# Minibinder mutations against a BPL/LPL catalytic domain-containing protein

The target was a BPL/LPL catalytic domain-containing protein from Endomicrobiia.

Target sequence: MLRWIDDVPRSAAMNMALDEMLFNEYKSNPVLRTYYWDNAYTTIGYFQKVKDTDGSGLVRRFTGGLTVNHHNDISYSVIISSGFFNVYNQQEIYRNIHLAIQKALQMLGISSIILDKKTGNTSTSSICAQTFCKNDLILNGKKIAGSCLRRRGSKLIVQGSIYIYLNDTAKKVFSVNFAKKTAEFLKTEIKVSSFDNNDIRQAQNIAGEKYSNLQWNNKF

Starting binder: NKLSPEEKFEEIGKIIKKLVKNAKKDLKKYSQKELAKDYAEINKYYVKLEKKGGHKERLEDVEVASSSLLDKLDVLANKDYEKEKKK

Backbone model:
């Protein structure tokens, strides 16, 4: 059973804390959390130096990667066992998630492409100035999905964002279809779930120790 | 010359930070063999420090860095596989 949580808009600190809580508590059933932001925020990767970033009020993720600006993006986390895919095939994990996103967007009449090889942009390219990689999800010449992965023993989490504006109705249609396509590639059924008060208290404790704490956010 | 587990952990932390920094700029500077060596070294000392306890923050650093190294190893391995498959 894929535990699907279609969550409400939250602060960056709570969003990161909830992802970490879900990852820490993972046992065997895969998890998909789709979530949103109650304001504009910037998250940075685990090893990013604060001096190399543009802003104040940053929240450091517990996954790697680069700076991400959040507001109207749809964010997600996928938590699965490492044994579901080959240990050395993390590009296949990214590809399957991006395929699920592509198919969910197609259900809304939004056609995107997944690149089958790395491309570099030049000043003369019709594609925007971004460097594109194999398995990137592209819409209107722009990369619209990015993700980072963290492994711990036999489990992993992918944290990602989808840089597309959808109104509230379209978001619901997208999220349902994204969850369905995710369950398909995981070869399982969906169980709709939500956080209880104990979950929220645990996440608040994690946020206090890390994601609301300058010692964590500024550790590099 | 044998370093204590703490000294080796500090050296690995420096290596991880260096590799993450350089790999952001040019993945082609690092061969699959070099990255695999660094990954194996990191895992060797992760187990030793985990047993000792009391190194929670450093173990988290190693965990995230190991995930990043696997991601890069996977990218390089897929390039080699695709080349051989097309031959």
């Amino acid at each position: 059973m894929l535990r699907w949580i279609d969550d409400v808009p939250r602060s960056a600190a709570m969003n990161m804390a909830l992802d970490e809580m879900l990852f820490n508590e993972y046992k065997s059933n895969p998890v998909l959390r789709t979530y949103y932001w109650d304001n504009a925020y910037t998250t940075i990767g685990y090893f990013q130096k604060v001096k190399d970033t543009d802003g104040s009020g940053l929240v450091r993720r517990f996954t790697g990667g680069l700076t991400v600006n959040h507001h109207n993006d749809i964010s997600y986390s996928v938590i699965i066992s490492s044994g579901f895919f080959n240990v050395y095939n993390q590009q296949e994990i990214y590809r399957n998630i991006h395929l699920a996103i592509q198919k969910a967007l197609q259900m809304l009449g939004i056609s995107s492409i997944i690149l089958d090889k790395k491309t570099g942009n030049t000043s003369t390219s019709s594609i925007c100035a971004q460097t594109f990689c194999k398995n990137d999800l592209i819409l209107n010449g722009k990369k619209i999905a990015g993700s980072c992965l963290r492994r711990r023993g036999s489990k992993l989490i992918v944290q990602g964002s989808i840089y597309i504006y959808l109104n509230d109705t379209a978001k619901k249609v997208f999220s349902v279809n994204f969850a369905k396509k995710t369950a398909e590639f995981l070869k399982t059924e969906i169980k709709v779930s939500s956080f209880d008060n104990n979950d929220i208290r645990q996440a608040q404790n994690i946020a206090g120790e890390k994601y609301s704490n300058l010692q964590w956010n500024n550790k590099f | 010359n044998k370093l204590s587990p703490e000294e080796k952990f500090e050296e690995i932390g420096k290596i991880i930070k260096k590799l993450v920094k350089n790999a952001k700029k040019d993945l082609k500077k690092y061969s699959q063999k070099e990255l695999a060596k660094d990954y194996a070294e990191i895992n060797k000392y992760y187990v030793k420090l985990e047993k000792k306890g009391g190194h929670k923050e450093r173990l988290e650093d190693v965990e995230v860095a190991s995930s990043s190294l696997l991601d890069k190893l996977d990218v390089l391995a897929n390039k080699d596989y695709e080349k051989e498959k097309k031959k």

All structures and binding outcomes described here were predicted by computation, and none was measured in an experiment.

1. The binder mutations Y45→H and D71→E together ranked better than the starting design, and this mutant became the incumbent. Position 45, in helix 2, had no stable contact with the target as either residue. In helix 3, D71 had hydrogen-bonded to target Q90 and rested against target Y94, whereas the longer E71 lay against Q90. Binder E63 gained packing with target R150 and R151, while binder D74 lost a backbone hydrogen bond with target N89 and binder V75 left target Q91. With such mixed changes, neither mutation could be credited alone.

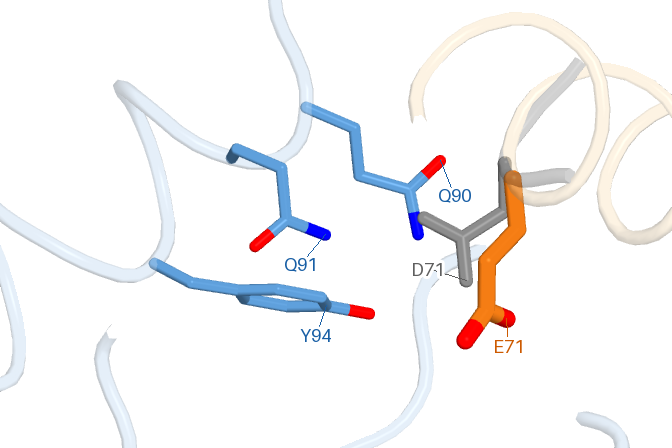
D71→E near target Q90, Q91 and Y94, with the old side chain in gray, the new one in orange and target residues in blue. Throughout, dashed lines are the polar contacts of just the one model drawn; the description keeps to bonds found in a majority of the models.

2. With L70→Q and D74→L, the binder was predicted to bind far worse than the incumbent. L70, in helix 3, had made nonpolar contact with target V87 and Y88. D74, in the following loop, had lain along target Y88 to Q91 and hydrogen-bonded to the backbone of Q90 and Q91. The mutant could not be placed reliably on the target. Putting a polar group against a nonpolar patch while removing a hydrogen-bond acceptor may have loosened this end of the interface.

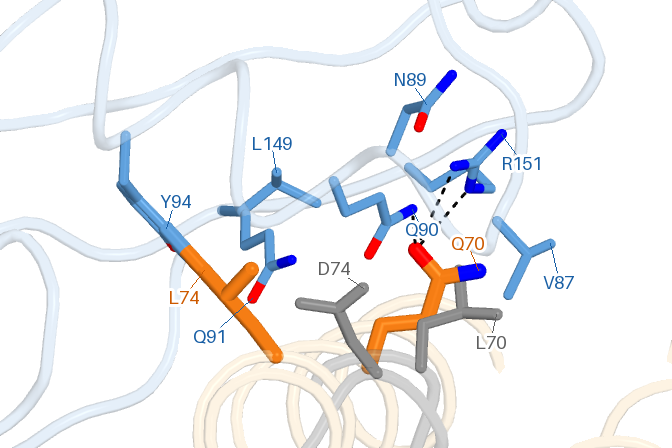
D74→L and L70→Q, with target V87, N89, Q90 and Q91 among the residues drawn.

3. The mutant carrying E57→W and E60→R, both in helix 3, ranked far worse. E57 had only grazed target Y46. E60 had sat against target Y46 and W216 and formed salt bridges with target R150 and K210, despite the like charge of target E20 nearby. No dependable binding mode emerged. An arginine facing those basic residues was a plausible cause, although the bulky tryptophan could have contributed.

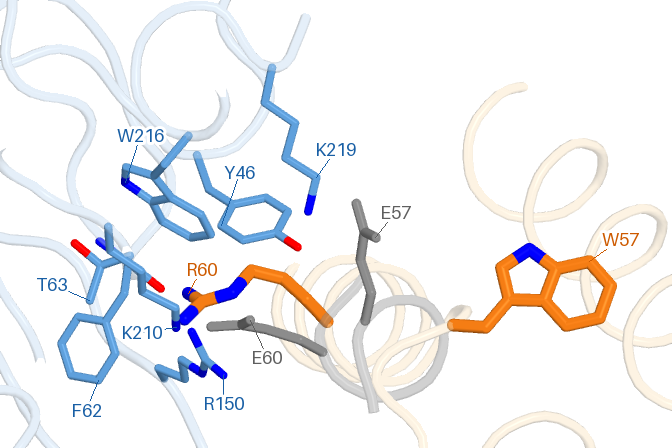
E60→R and E57→W laid onto the earlier design's pose, near target Y46, R150, K210, W216 and K219.

4. Combining S67→D, E71→Q and D74→M made predicted binding far worse. S67, in helix 3, had touched target R150 and hydrogen-bonded to the backbone of target R151. E71 had leaned on target Q90, and D74 had bonded to the target backbone at Q90 and Q91. The mutations added a negative charge at the first site and removed it from the others, but the modelled complex was too uncertain to show which change mattered.

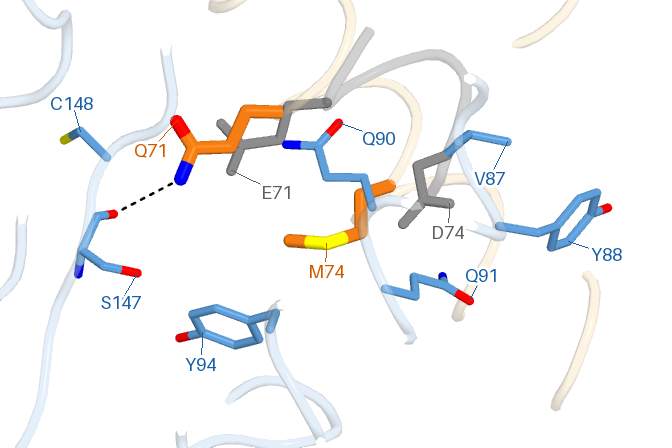
D74→M and E71→Q beside target Y88, Q90, Q91 and Y94.

5. K8→M and L76→N gave a mutant that ranked better and replaced the incumbent. Neither position 8 in helix 1 nor position 76 in the loop after helix 3 made lasting contact with the target, before or after mutation. The contacts did not explain the gain.

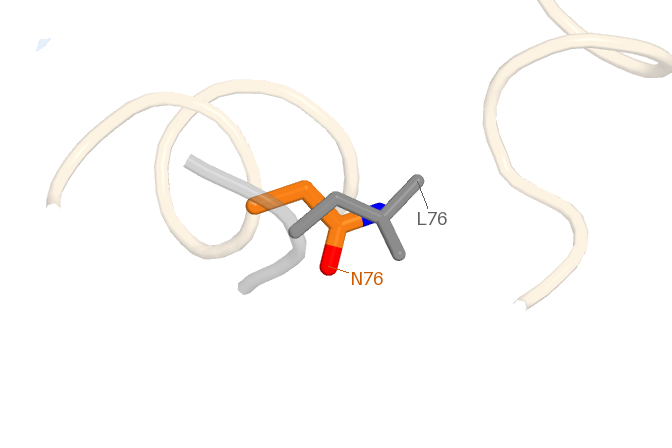
L76→N, with no target residue near enough to be drawn.

6. The pair S67→N and D74→G ranked worse and was dropped. N67 kept the hydrogen bond to the backbone of target R151 but packed against that residue instead of target R150, and binder E63 also lost its packing with R150. G74 gave up the aspartate's bond to the backbone of target Q91. New contacts elsewhere, including binder L70 with target Y88, apparently did not compensate.

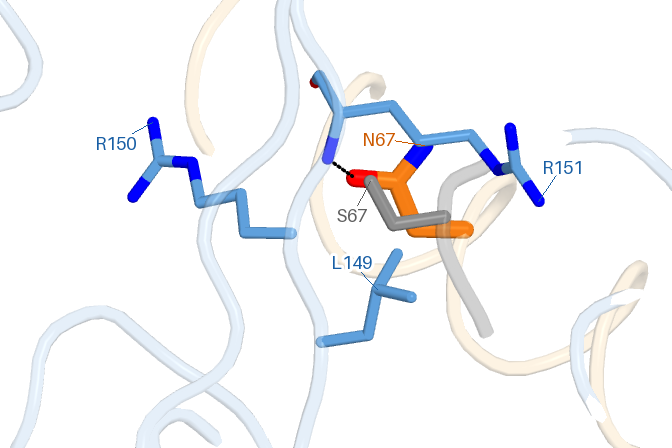
S67→N next to target L149, R150 and R151.

7. Predicted binding was worse with D61→E and E71→R. D61, in helix 3, had hydrogen-bonded to target Y46 and formed a salt bridge with target K219. E61 merely lay against target Y46 and F47, suggesting that side-chain length mattered as well as charge. R71 kept the hydrogen bond that the incumbent's E71 made to target Y94 and added a salt bridge with target D136, but came close to the positive charge of target K143. The binder also shifted, further obscuring the share of each mutation.

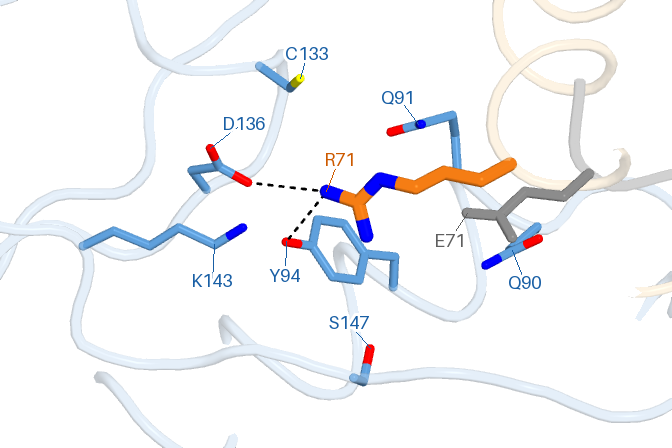
E71→R among target Q90, Y94, D136 and K143.

8. D61→L together with E63→D ranked far worse. Leucine could not reproduce the polar side-chain interactions of D61 with target Y46 and K219. E63, also in helix 3, had stretched along target R150, R151 and R152, forming salt bridges with R150 and R152, and a shorter aspartate might not have reached as well. Both explanations were inferences, since the mutant had no trustworthy placement.

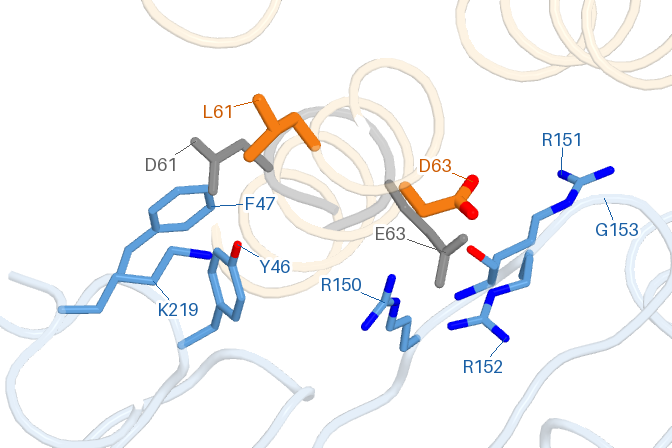
E63→D and D61→L with target Y46, F47, R150, R152 and K219.

9. The mutations D74→G and Y81→L left the ranking essentially unchanged, so the incumbent stayed. Glycine again removed the hydrogen bond to the backbone of target Q91, while position 81, in helix 4, had no persistent target contact as either residue. That bond therefore seemed dispensable in this incumbent, which pointed to S67→N as the likelier liability in mutant 6.

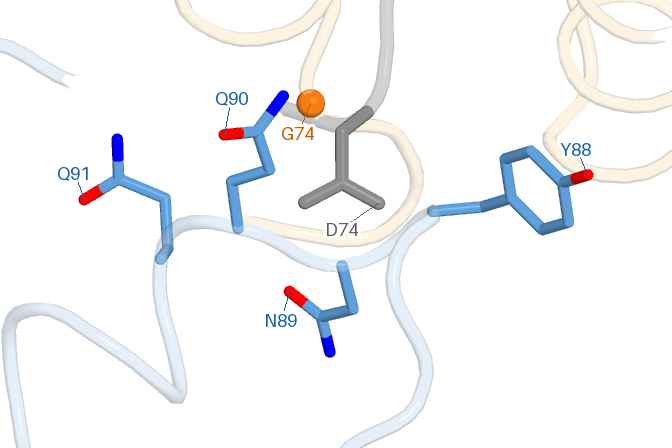
D74→G alongside target Y88, N89, Q90 and Q91.

10. A mutant with L35→I and V64→H was predicted to bind far worse. L35, in helix 2, had not engaged the target consistently, whereas V64, in helix 3, had nestled against target Y46, F47 and R150. The prediction did not settle on a convincing complex. A larger, more polar histidine probably fitted poorly where the compact valine had met aromatic rings, though it was not tested alone.

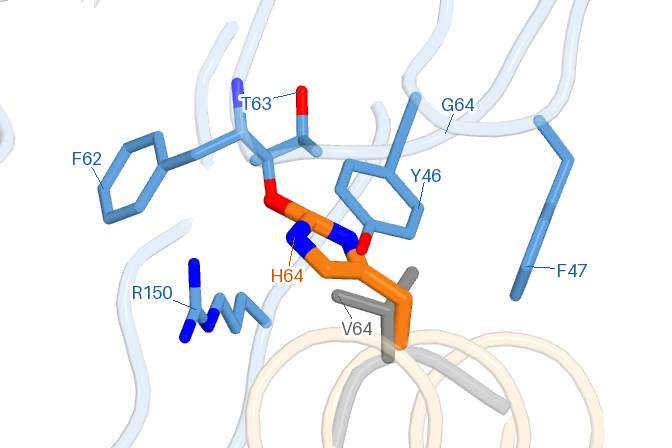
V64→H with target Y46, F47, F62 and R150.

11. Introducing Y39→F and S67→D produced a worse ranking. Y39, in helix 2, had touched target R151 and G153 and hydrogen-bonded to the G153 backbone; F39, lacking the hydroxyl, kept none of this. D67 retained the bond to the backbone of target R151 and added a salt bridge with that arginine. However, the binder moved, and its E60 and E63 lost packing with target W216 and R150, respectively. These losses may have outweighed the new charge pair.

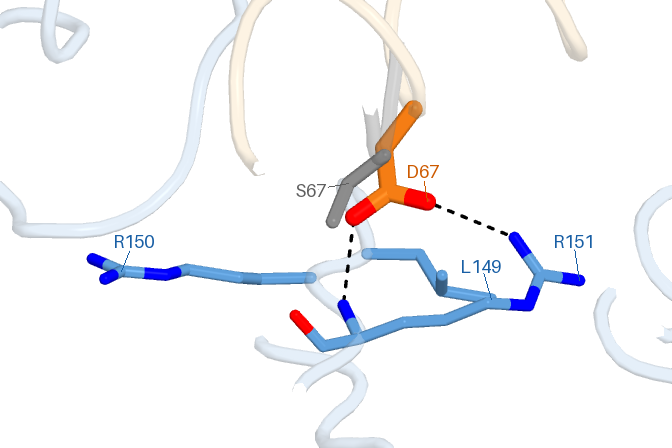
S67→D beside target L149, R150 and R151.

12. K29→D, S31→D and A36→K ranked better as a set, and all were carried forward. Loop positions 29 and 31 and helix 2 position 36 had no regular target contact in either design. The binder nevertheless repositioned, bringing its helix 1 residues I16, L19 and V20 against target F47, while its Y39 lost contact with target R151. Fuller burial of the F47 ring may have produced the gain, but how the mutations caused the movement was unclear.

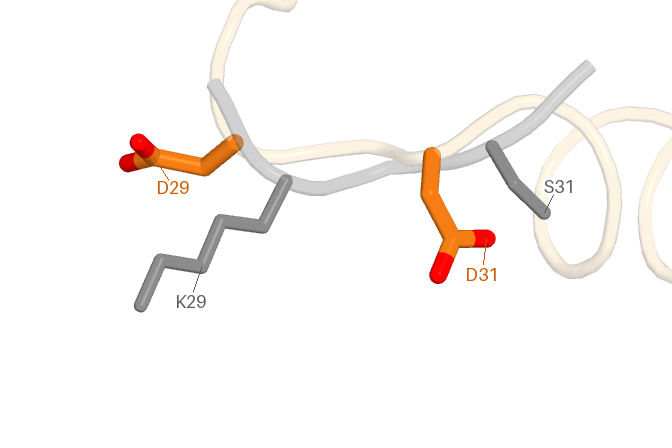
K29→D and S31→D, with the old binder laid onto the new pose and no target residue close enough to be drawn.

13. Against this incumbent, E71→I with V75→Y ranked far worse. E71 had hydrogen-bonded to target Y94, made a backbone hydrogen bond with target Q91, and contacted target Y94, C148 and L149. I71 only packed against target Q90 and L149. In the loop, V75 had brushed target N89 and Q90, and Y75 found no steady partner. The binder shifted, and its L19 came away from target F47. Loss of polar anchoring at position 71 was one reasonable explanation.

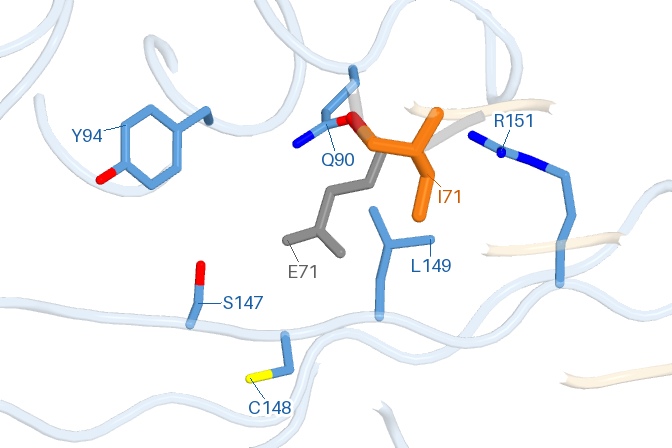
E71→I amid target Q90, Y94, C148 and L149.

14. The mutant bearing L70→A and N78→E was predicted to bind better and became the incumbent. L70 had by then rested on target Q90, which the small alanine scarcely reached. In helix 4, N78 had touched target S82 and hydrogen-bonded to target R151; E78 stayed against S82 and instead bonded to it and to the backbone of target G83. Binder I16 gained contact with target F220, while binder E71 lost its links to target Q91 and L149. Glutamate's longer reach may have helped, but its effect was not separated from the alanine's.

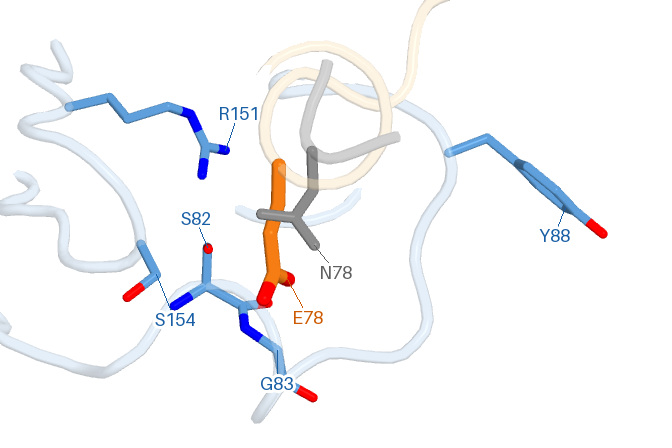
N78→E near target S82, G83, Y88 and R151.

15. The binder mutations Y46→R, E60→I and E63→Q ranked far worse and were not kept. Binder position 46, in helix 2, only skimmed the target in either form. I60 preserved the packing against target Y46, R150 and W216 but lost the salt bridges with target R150 and K210. Q63 still lay along the target's arginines and hydrogen-bonded to R150, but no longer formed salt bridges with R150 and R152. Because the packing at these positions survived, lost charge pairing seemed the likeliest cause.

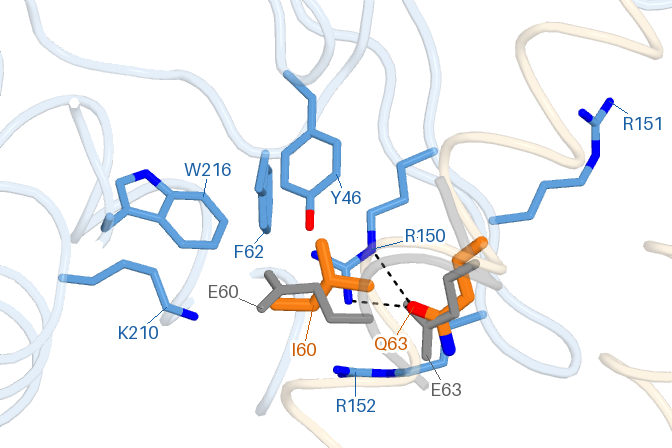
E60→I and E63→Q with target Y46, R150, R152, K210 and W216.

The best design overall was mutant 14, which ranked far better than the start and had a confidently predicted interface. It carried K8→M, K29→D, S31→D, A36→K, Y45→H, L70→A, D71→E, L76→N and N78→E.

Final binder: NKLSPEEMFEEIGKIIKKLVKNAKKDLKDYDQKELKKDYAEINKHYVKLEKKGGHKERLEDVEVASSSLAEKLDVNAEKDYEKEKKK

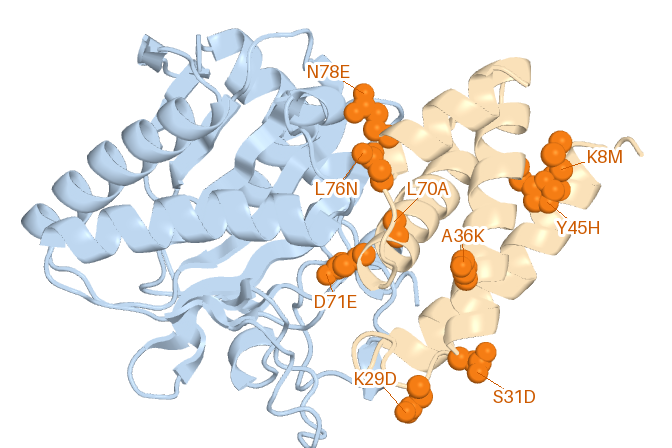
The whole final complex, with the target in pale blue, the binder in pale orange and side chains that differ from the start as orange spheres.

The predictions favored a binder whose helix 3 presented acidic side chains to the target's basic ones: E60 to target R150 and K210, D61 to target K219, and E63 to target R150 and R152. Beside these, they favored compact nonpolar residues, with V64 against target Y46 and F47 and A65 against F47, while I16, L19 and V20 of helix 1 also covered that ring. Farther along the binder, the preferred pattern was a small serine at 67 bonding to the backbone of target R151, glutamate at 71 bonding to target Y94, and glutamate at 78 reaching target S82 and G83. Binder positions 70 and 74 tolerated alanine and glycine, respectively, in the combinations of mutants 14 and 9.

The predictions argued against neutralizing, reversing or resizing the binder's acids at 60, 61 and 63, placing a bulky polar residue at 64, enlarging S67, or giving up the acid at 71. Since every mutant combined changes, these preferences remained inferences about single positions. Some gains came from mutations with no direct target contact, so the binder's overall placement deserved checking even after changes away from the interface.